Client: My target is a bacterial DUF433 domain-containing protein, possibly just one domain of it. Its sequence is: MSTERFQPTEHPHVDKILGASGIWQAVIKGTYVRVWALVGCHKRGMDEWEILRGFPTITAAQLCDALSYYNDHKDEIEAFIEKNERAYDGLLNEEQEVKT

The starting minibinder, 81 residues long, is: SLRLQLEMFVRQMLMDYQEKDKEIPKKLKKALRFLSSDKPIDFKKIKEILDELSELAGDDEDKKETLKQMYELNKKLAKEQ

The two are predicted to dock like this:
Amino acid sequence: MSTERFQPTEHPHVDKILGASGIWQAVIKGTYVRVWALVGCHKRGMDEWEILRGFPTITAAQLCDALSYYNDHKDEIEAFIEKNERAYDGLLNEEQEVKT
Amino acid sequence: SLRLQLEMFVRQMLMDYQEKDKEIPKKLKKALRFLSSDKPIDFKKIKEILDELSELAGDDEDKKETLKQMYELNKKLAKEQ
Repeated sequence: MSTERFQPTEHPHVDKILGASGIWQAVIKGTYVRVWALVGCHKRGMDEWEILRGFPTITAAQLCDALSYYNDHKDEIEAFIEKNERAYDGLLNEEQEVKT
Repeated sequence: SLRLQLEMFVRQMLMDYQEKDKEIPKKLKKALRFLSSDKPIDFKKIKEILDELSELAGDDEDKKETLKQMYELNKKLAKEQ
């Protein structure tokens, strides 16, 4: 990834990455793993061990830092989670995909 | 669980298409609908979904690496049956 599309945050393991739409997202430094995805897993009942097994590119320290970032930036992260849930709900209402 | 991990990967891909203002592939929609349901899943179904996601990921190295690790985990779980 280009360093021009990364910006550090106050959390040492969390960077912001610029997406194609011009929207910055929090990610685990050096990875494609988004903080909102990790938080989403945690909110759905996965413990730390389960999450780390599914994201083998990240460490326990990185996961803890992502959760800490969430606690400092709840509105930001929850907005991405909500946006993803609404996109999912929209897909469920598409009849042509369900009938095949 | 691997099912939830796979669902979250699919949700990340969904957001990538939305960020690029691209039409979401039917296979991605189908995978997400299945993974979010109460329908049971086995290692064969997981592999089928992984194969479809790999096709969609193309040459994206970060996605390919994540998928590779999920393939390896699915193989380990299949051996434990």

Where does it sit?

Consultant: Binder helix 1 lies across the target's helical residues W36, A37, C41 and R44, between the G54–T57 stretch and the helix bearing N84 and Y88. Binder helix 2 meets target Y88 and L91, and helix 4 reaches target Y32 and T57. Every structure and binding outcome here is computed rather than measured.

Client: Take that design as the template, to be replaced whenever a mutant beats it. What do R11D and R33A do together?

Consultant: The pair is predicted to be harmful. In the template, binder R11 hydrogen-bonds to target N84, lies against Y88 and forms a salt bridge with E85, while binder R33 touches target L92. The mutant has no reliable pose. Aspartate might repel E85, but either swap could be responsible.

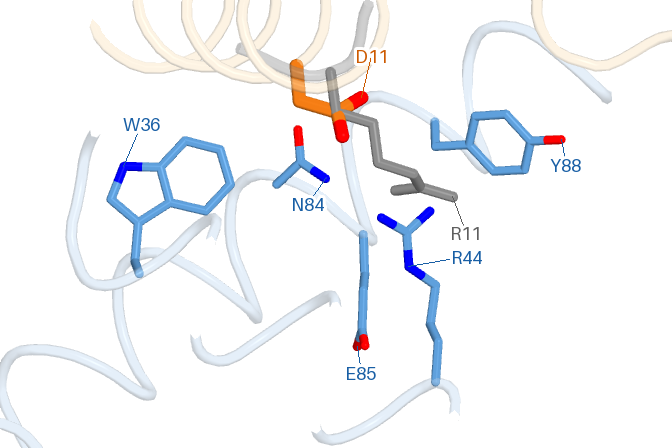
R11D, with the old side chain in gray, the new one in orange, and target W36, R44, N84, E85 and Y88 in blue. Each close-up shows one of several predicted models, with close polar atoms joined by dashes; the text goes by what most predictions agree on, which may be fewer bonds.

Client: What about R11Q alone?

Consultant: It is predicted to be harmless, though its placement is uncertain. Glutamine gives up the charge that pairs with target E85, but also removes a like charge near target R44. Those effects may offset each other.

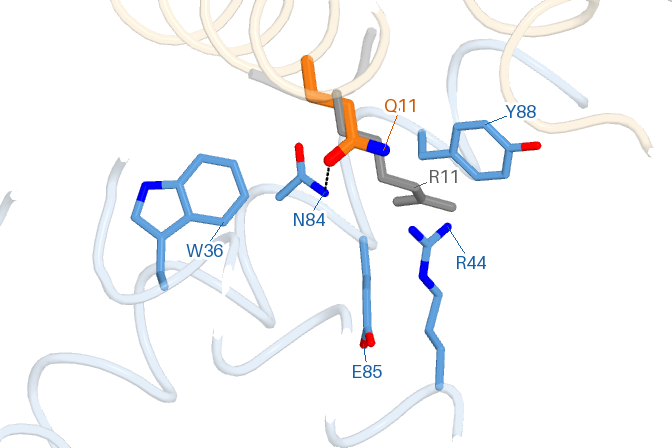
R11Q beside target R44, N84, E85 and Y88.

Client: And L4F with R33L?

Consultant: The modelled interface holds level. Phenylalanine at binder position 4 extends leucine's contact with target M46 to C41 and R44. Leucine at 33 keeps target L92 and adds E95. Touching more residues brings no evident gain here.

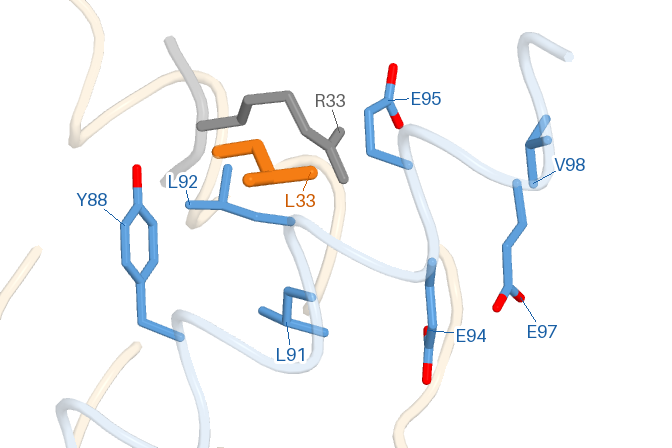
R33L near target Y88, L91, L92 and E95.

Client: How does M8W fare with Q69R?

Consultant: Together they are predicted to be harmless. Binder M8 nestles against target A37, C41 and F55; tryptophan keeps C41 but trades the others for W36, G40 and R44. Binder position 69 moves from target T57 to P56. Elsewhere, binder S1 gains a hydrogen bond to target E50 while binder S36 loses one to Y88, so gains and losses may cancel.

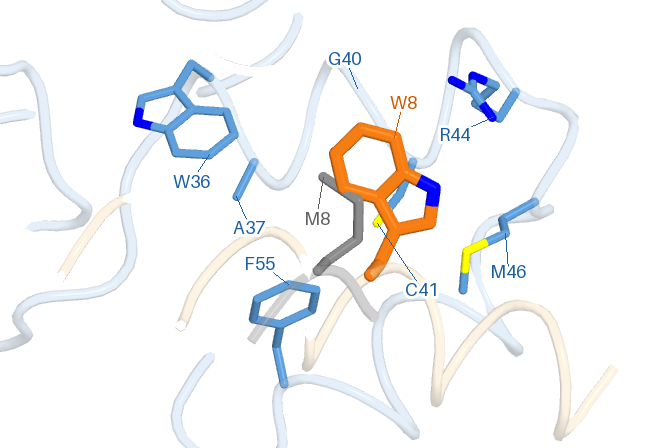
M8W among target W36, A37, G40, C41, R44 and F55.

Client: Suppose we combine Q5Y and Q18W.

Consultant: That leaves the modelled interface about as good as before. Binder Q5 hydrogen-bonds to the backbone of target G54. Tyrosine retains a backbone link there, spreads over V33, F55 and P56, and hydrogen-bonds to T57. Tryptophan at binder position 18 adds target K83 to its A87 contact. The contacts don't explain why this earns nothing.

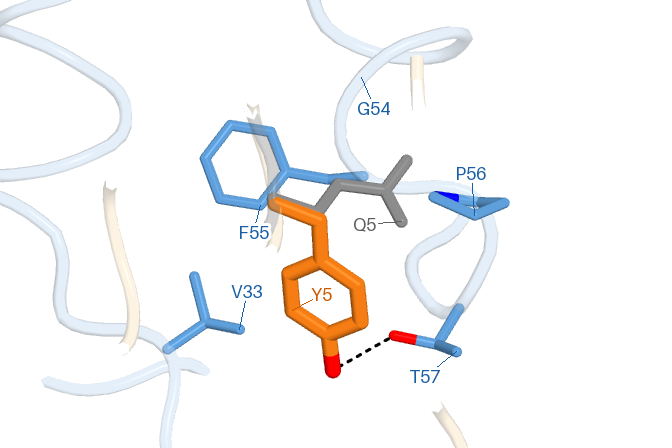
Q5Y with target V33, G54, F55, P56 and T57, the old binder overlaid on the new pose.

Client: What happens with L4V?

Consultant: This swap is predicted to be harmless. Binder L4 rests on target M46, and valine is shorter but still hydrophobic. The pose is too uncertain to say whether that contact survives.

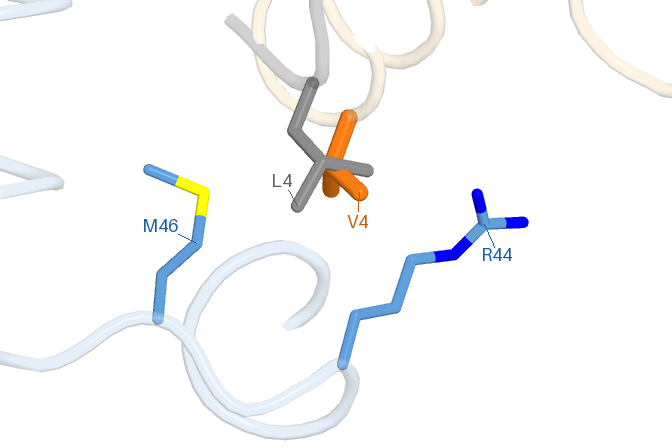
L4V near target R44 and M46.

Client: And K26R, in helix 2?

Consultant: The prediction is essentially unchanged, again without a dependable pose. Binder K26 has no consistent contact with the target, and arginine preserves its charge, so there is probably little to disturb.

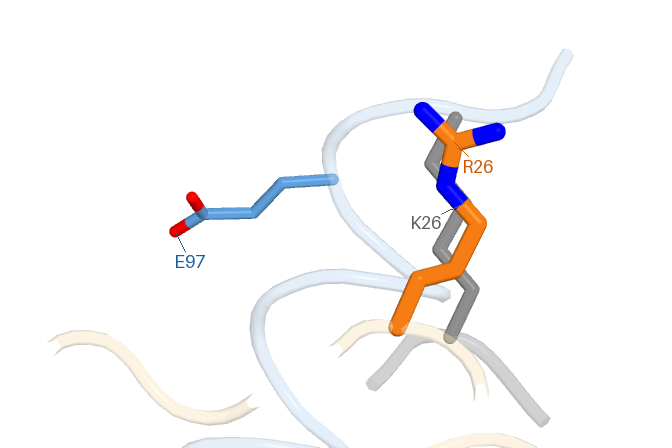
K26R with target E97.

Client: Does Q12E make a difference?

Consultant: It is predicted to be harmless. Binder Q12 leans on target W36. Glutamate is similar in size and could in principle pair with target R34, but no trustworthy pose emerges to show that.

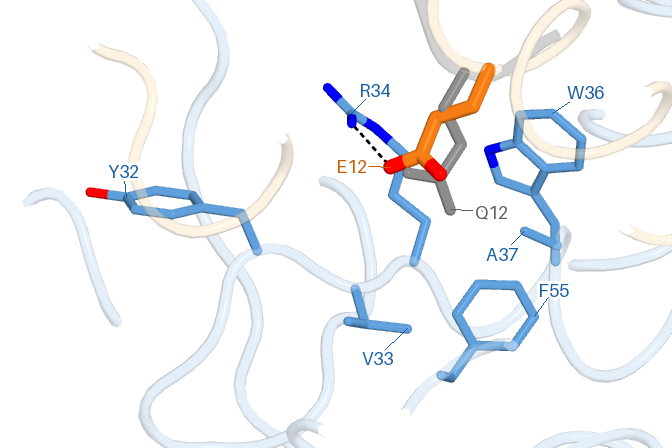
Q12E near target Y32, R34, W36 and F55.

Client: What about Q5K?

Consultant: The modelled interface deteriorates, and the mutant has no well-defined placement. Glutamine's side chain can both donate and accept hydrogen bonds, whereas lysine's only donates and is positively charged. That may suit the loop around target G54 poorly.

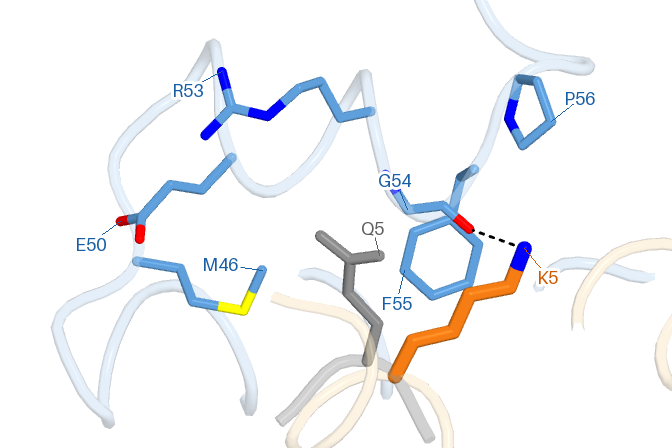
Q5K near target E50, R53, G54, F55 and P56.

Client: How about M8Y?

Consultant: The modelled interface improves greatly, and this mutant becomes the template. Tyrosine keeps methionine's contacts with target A37, C41 and F55, adds W36 and hydrogen-bonds to R44. Binder L4 also settles against target G54 and F55, and binder L2 against P56. A single ring seems to fill this hollow well, whereas the bulkier tryptophan, in its paired mutant, loses A37 and F55.

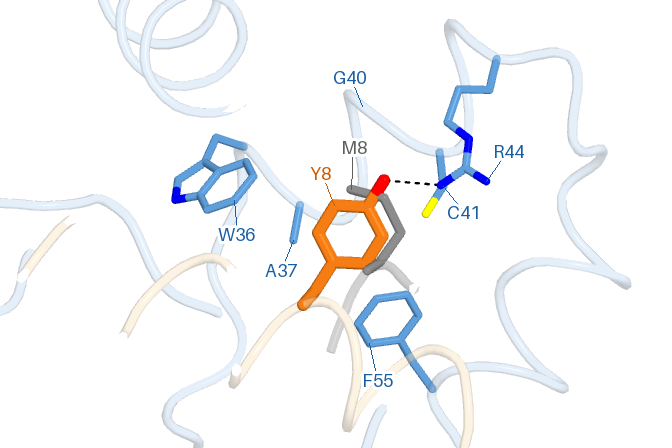
M8Y among target W36, A37, C41, R44 and F55.

Client: What does K63L do on that template?

Consultant: It is predicted to be helpful, so it is carried forward. Binder K63 touches target Y32 in the starting design, but has no lasting target contact in this template, and neither does leucine. The contacts leave the gain unexplained; leucine might favor binder helix 4 itself.

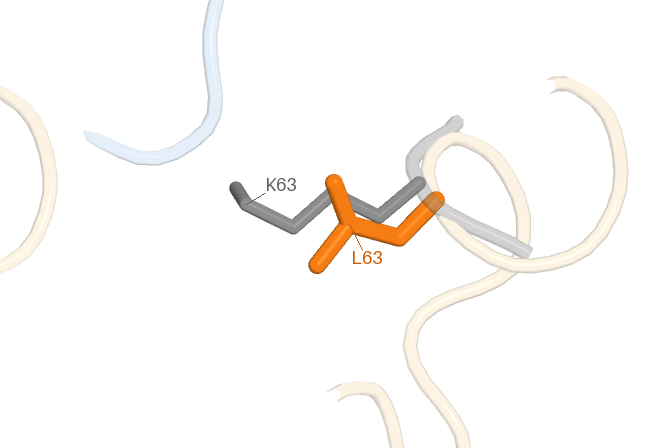
K63L, with no target residue near enough to draw.

Client: And R3Q together with Q5E?

Consultant: The modelled interface improves, and both swaps join the template. Binder position 3 stays clear of the target. At position 5, glutamine by now touches target F55 and hydrogen-bonds to G54 and T57. Glutamate keeps these, adds hydrogen bonds to Y32 and the T57 backbone, and lies against V33 and P56.

Binder F9 and M70 also gain target Y32, and binder L77 gains P56, while binder D62 and L2 lose those respective partners. A good hydrogen-bond acceptor plausibly suits this loop, consistent with lysine's result, but neither swap appears alone, so the credit stays with the pair.

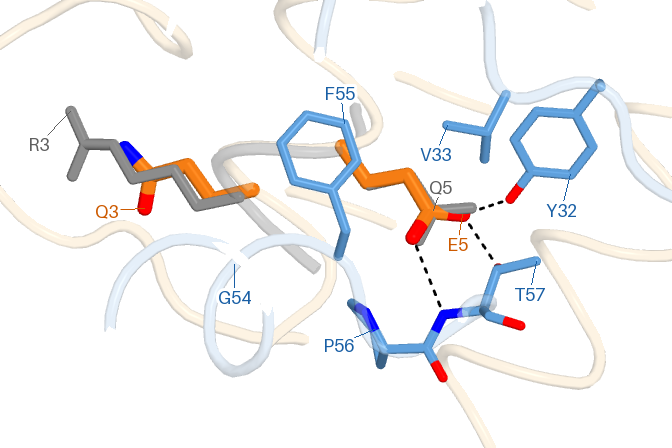
Q5E and R3Q with target Y32, V33, G54, F55, P56 and T57.

Client: What follows from K20A?

Consultant: It is predicted to be very harmful. Binder K20 hydrogen-bonds to the backbone of target A20 and rests against S21; alanine keeps neither contact. The pose shifts, with binder E5 losing target Y32 and binder L4 losing C41, despite some new contacts elsewhere. The long lysine may tether this end of helix 1.

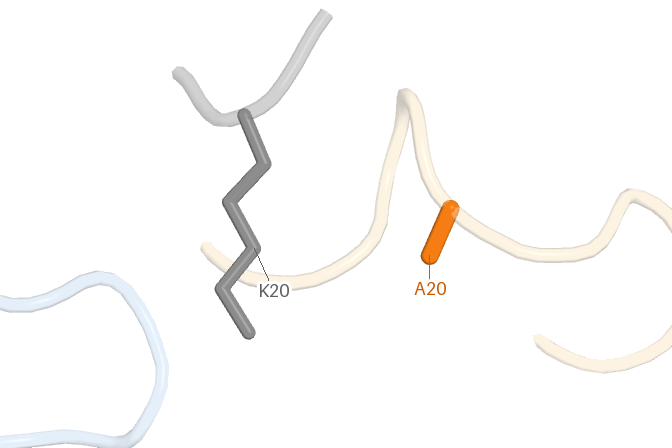
K20A, with the old binder overlaid on the new pose and no target residue near enough to draw.

Client: How do Y8F and K29R compare with the template?

Consultant: They are predicted to be harmless, and the template stays. Phenylalanine keeps target W36, A37, C41 and F55 but loses the hydrogen bond to R44. Arginine at binder position 29 preserves lysine's contact with target L91 and salt bridge to E94, and binder I24 gains L91. The ring probably matters more than its hydroxyl, although the second swap could mask a cost.

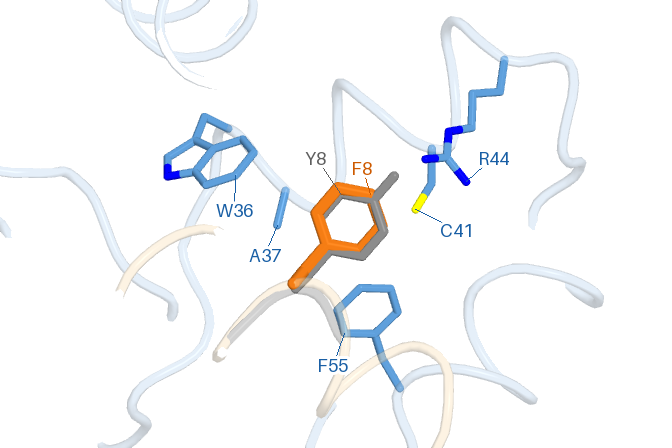
Y8F among target W36, A37, C41, R44 and F55.

Client: What about Q12M with L73M?

Consultant: With these two, the modelled interface deteriorates. In this template, binder Q12 lies against target R34 and hydrogen-bonds to W36; methionine keeps only R34. At binder position 73, methionine adds target T57 to leucine's P56 contact, while binder F9 loses target Y32. The missing hydrogen bond is a plausible cause, but the swaps cannot be separated.

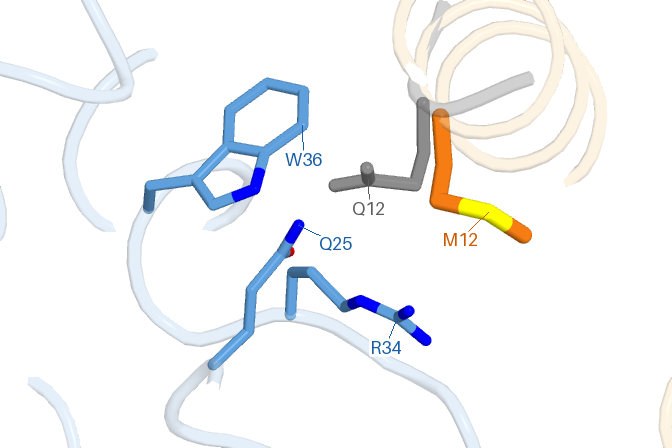
Q12M beside target Q25, R34 and W36.

Client: And Q18R?

Consultant: It is predicted to be harmless. Glutamine and arginine both simply rest on target A87, so the added charge apparently finds no partner.

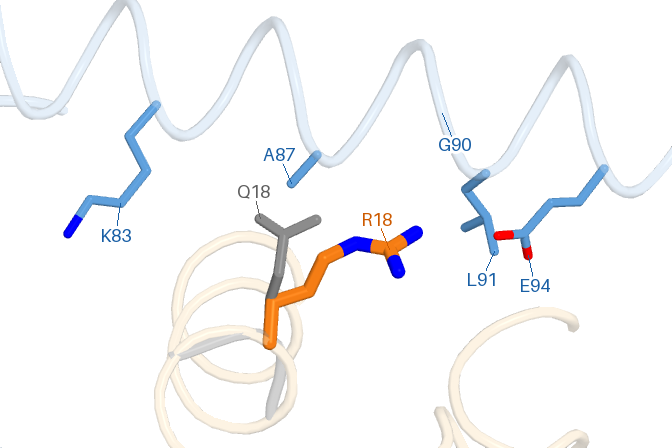
Q18R near target K83, A87, L91 and E94.

Client: Which design comes out best overall?

Consultant: The template carrying R3Q, Q5E, M8Y and K63L, whose interface is confidently modelled and predicted to be far better than the starting one. Its sequence is: SLQLELEYFVRQMLMDYQEKDKEIPKKLKKALRFLSSDKPIDFKKIKEILDELSELAGDDEDLKETLKQMYELNKKLAKEQ

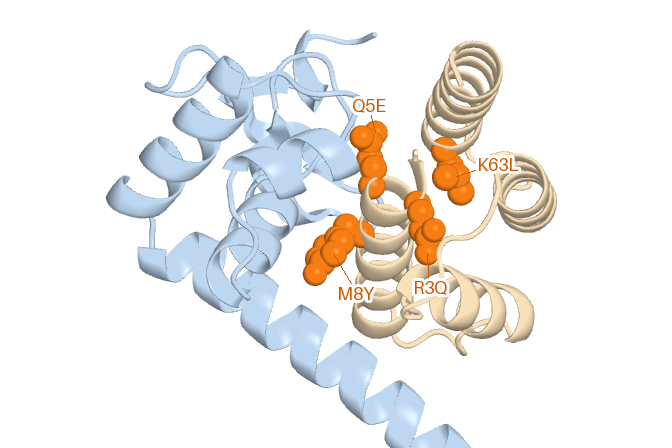
The final complex, with the target pale blue, the binder pale orange and the side chains changed from the start as orange spheres.

Client: So what does this target want from a binder?

Consultant: The predictions favor an interface built on helix 1. Binder position 8 wants a single aromatic ring against target W36, A37, C41 and F55; tyrosine gives the clearest gain. Position 20 favors a long hydrogen-bond donor, lysine here, reaching the target's A20 backbone. With less certainty, position 5 favors glutamate between target Y32 and T57, and position 12 a polar group for target W36. Leucine is favored at 63, without a direct contact.

Around that core, binder L4 and M15 supply hydrophobic packing, R11 hydrogen-bonds to target N84, K29 and R33 pair with target E94 and E95, and L73 and L77 cover target P56.

The predictions argue against alanine at binder position 20, lysine at 5, and the pairs R11D with R33A and Q12M with L73M. Extra bulk at 4 or 18 shows no predicted benefit in the mutants tried.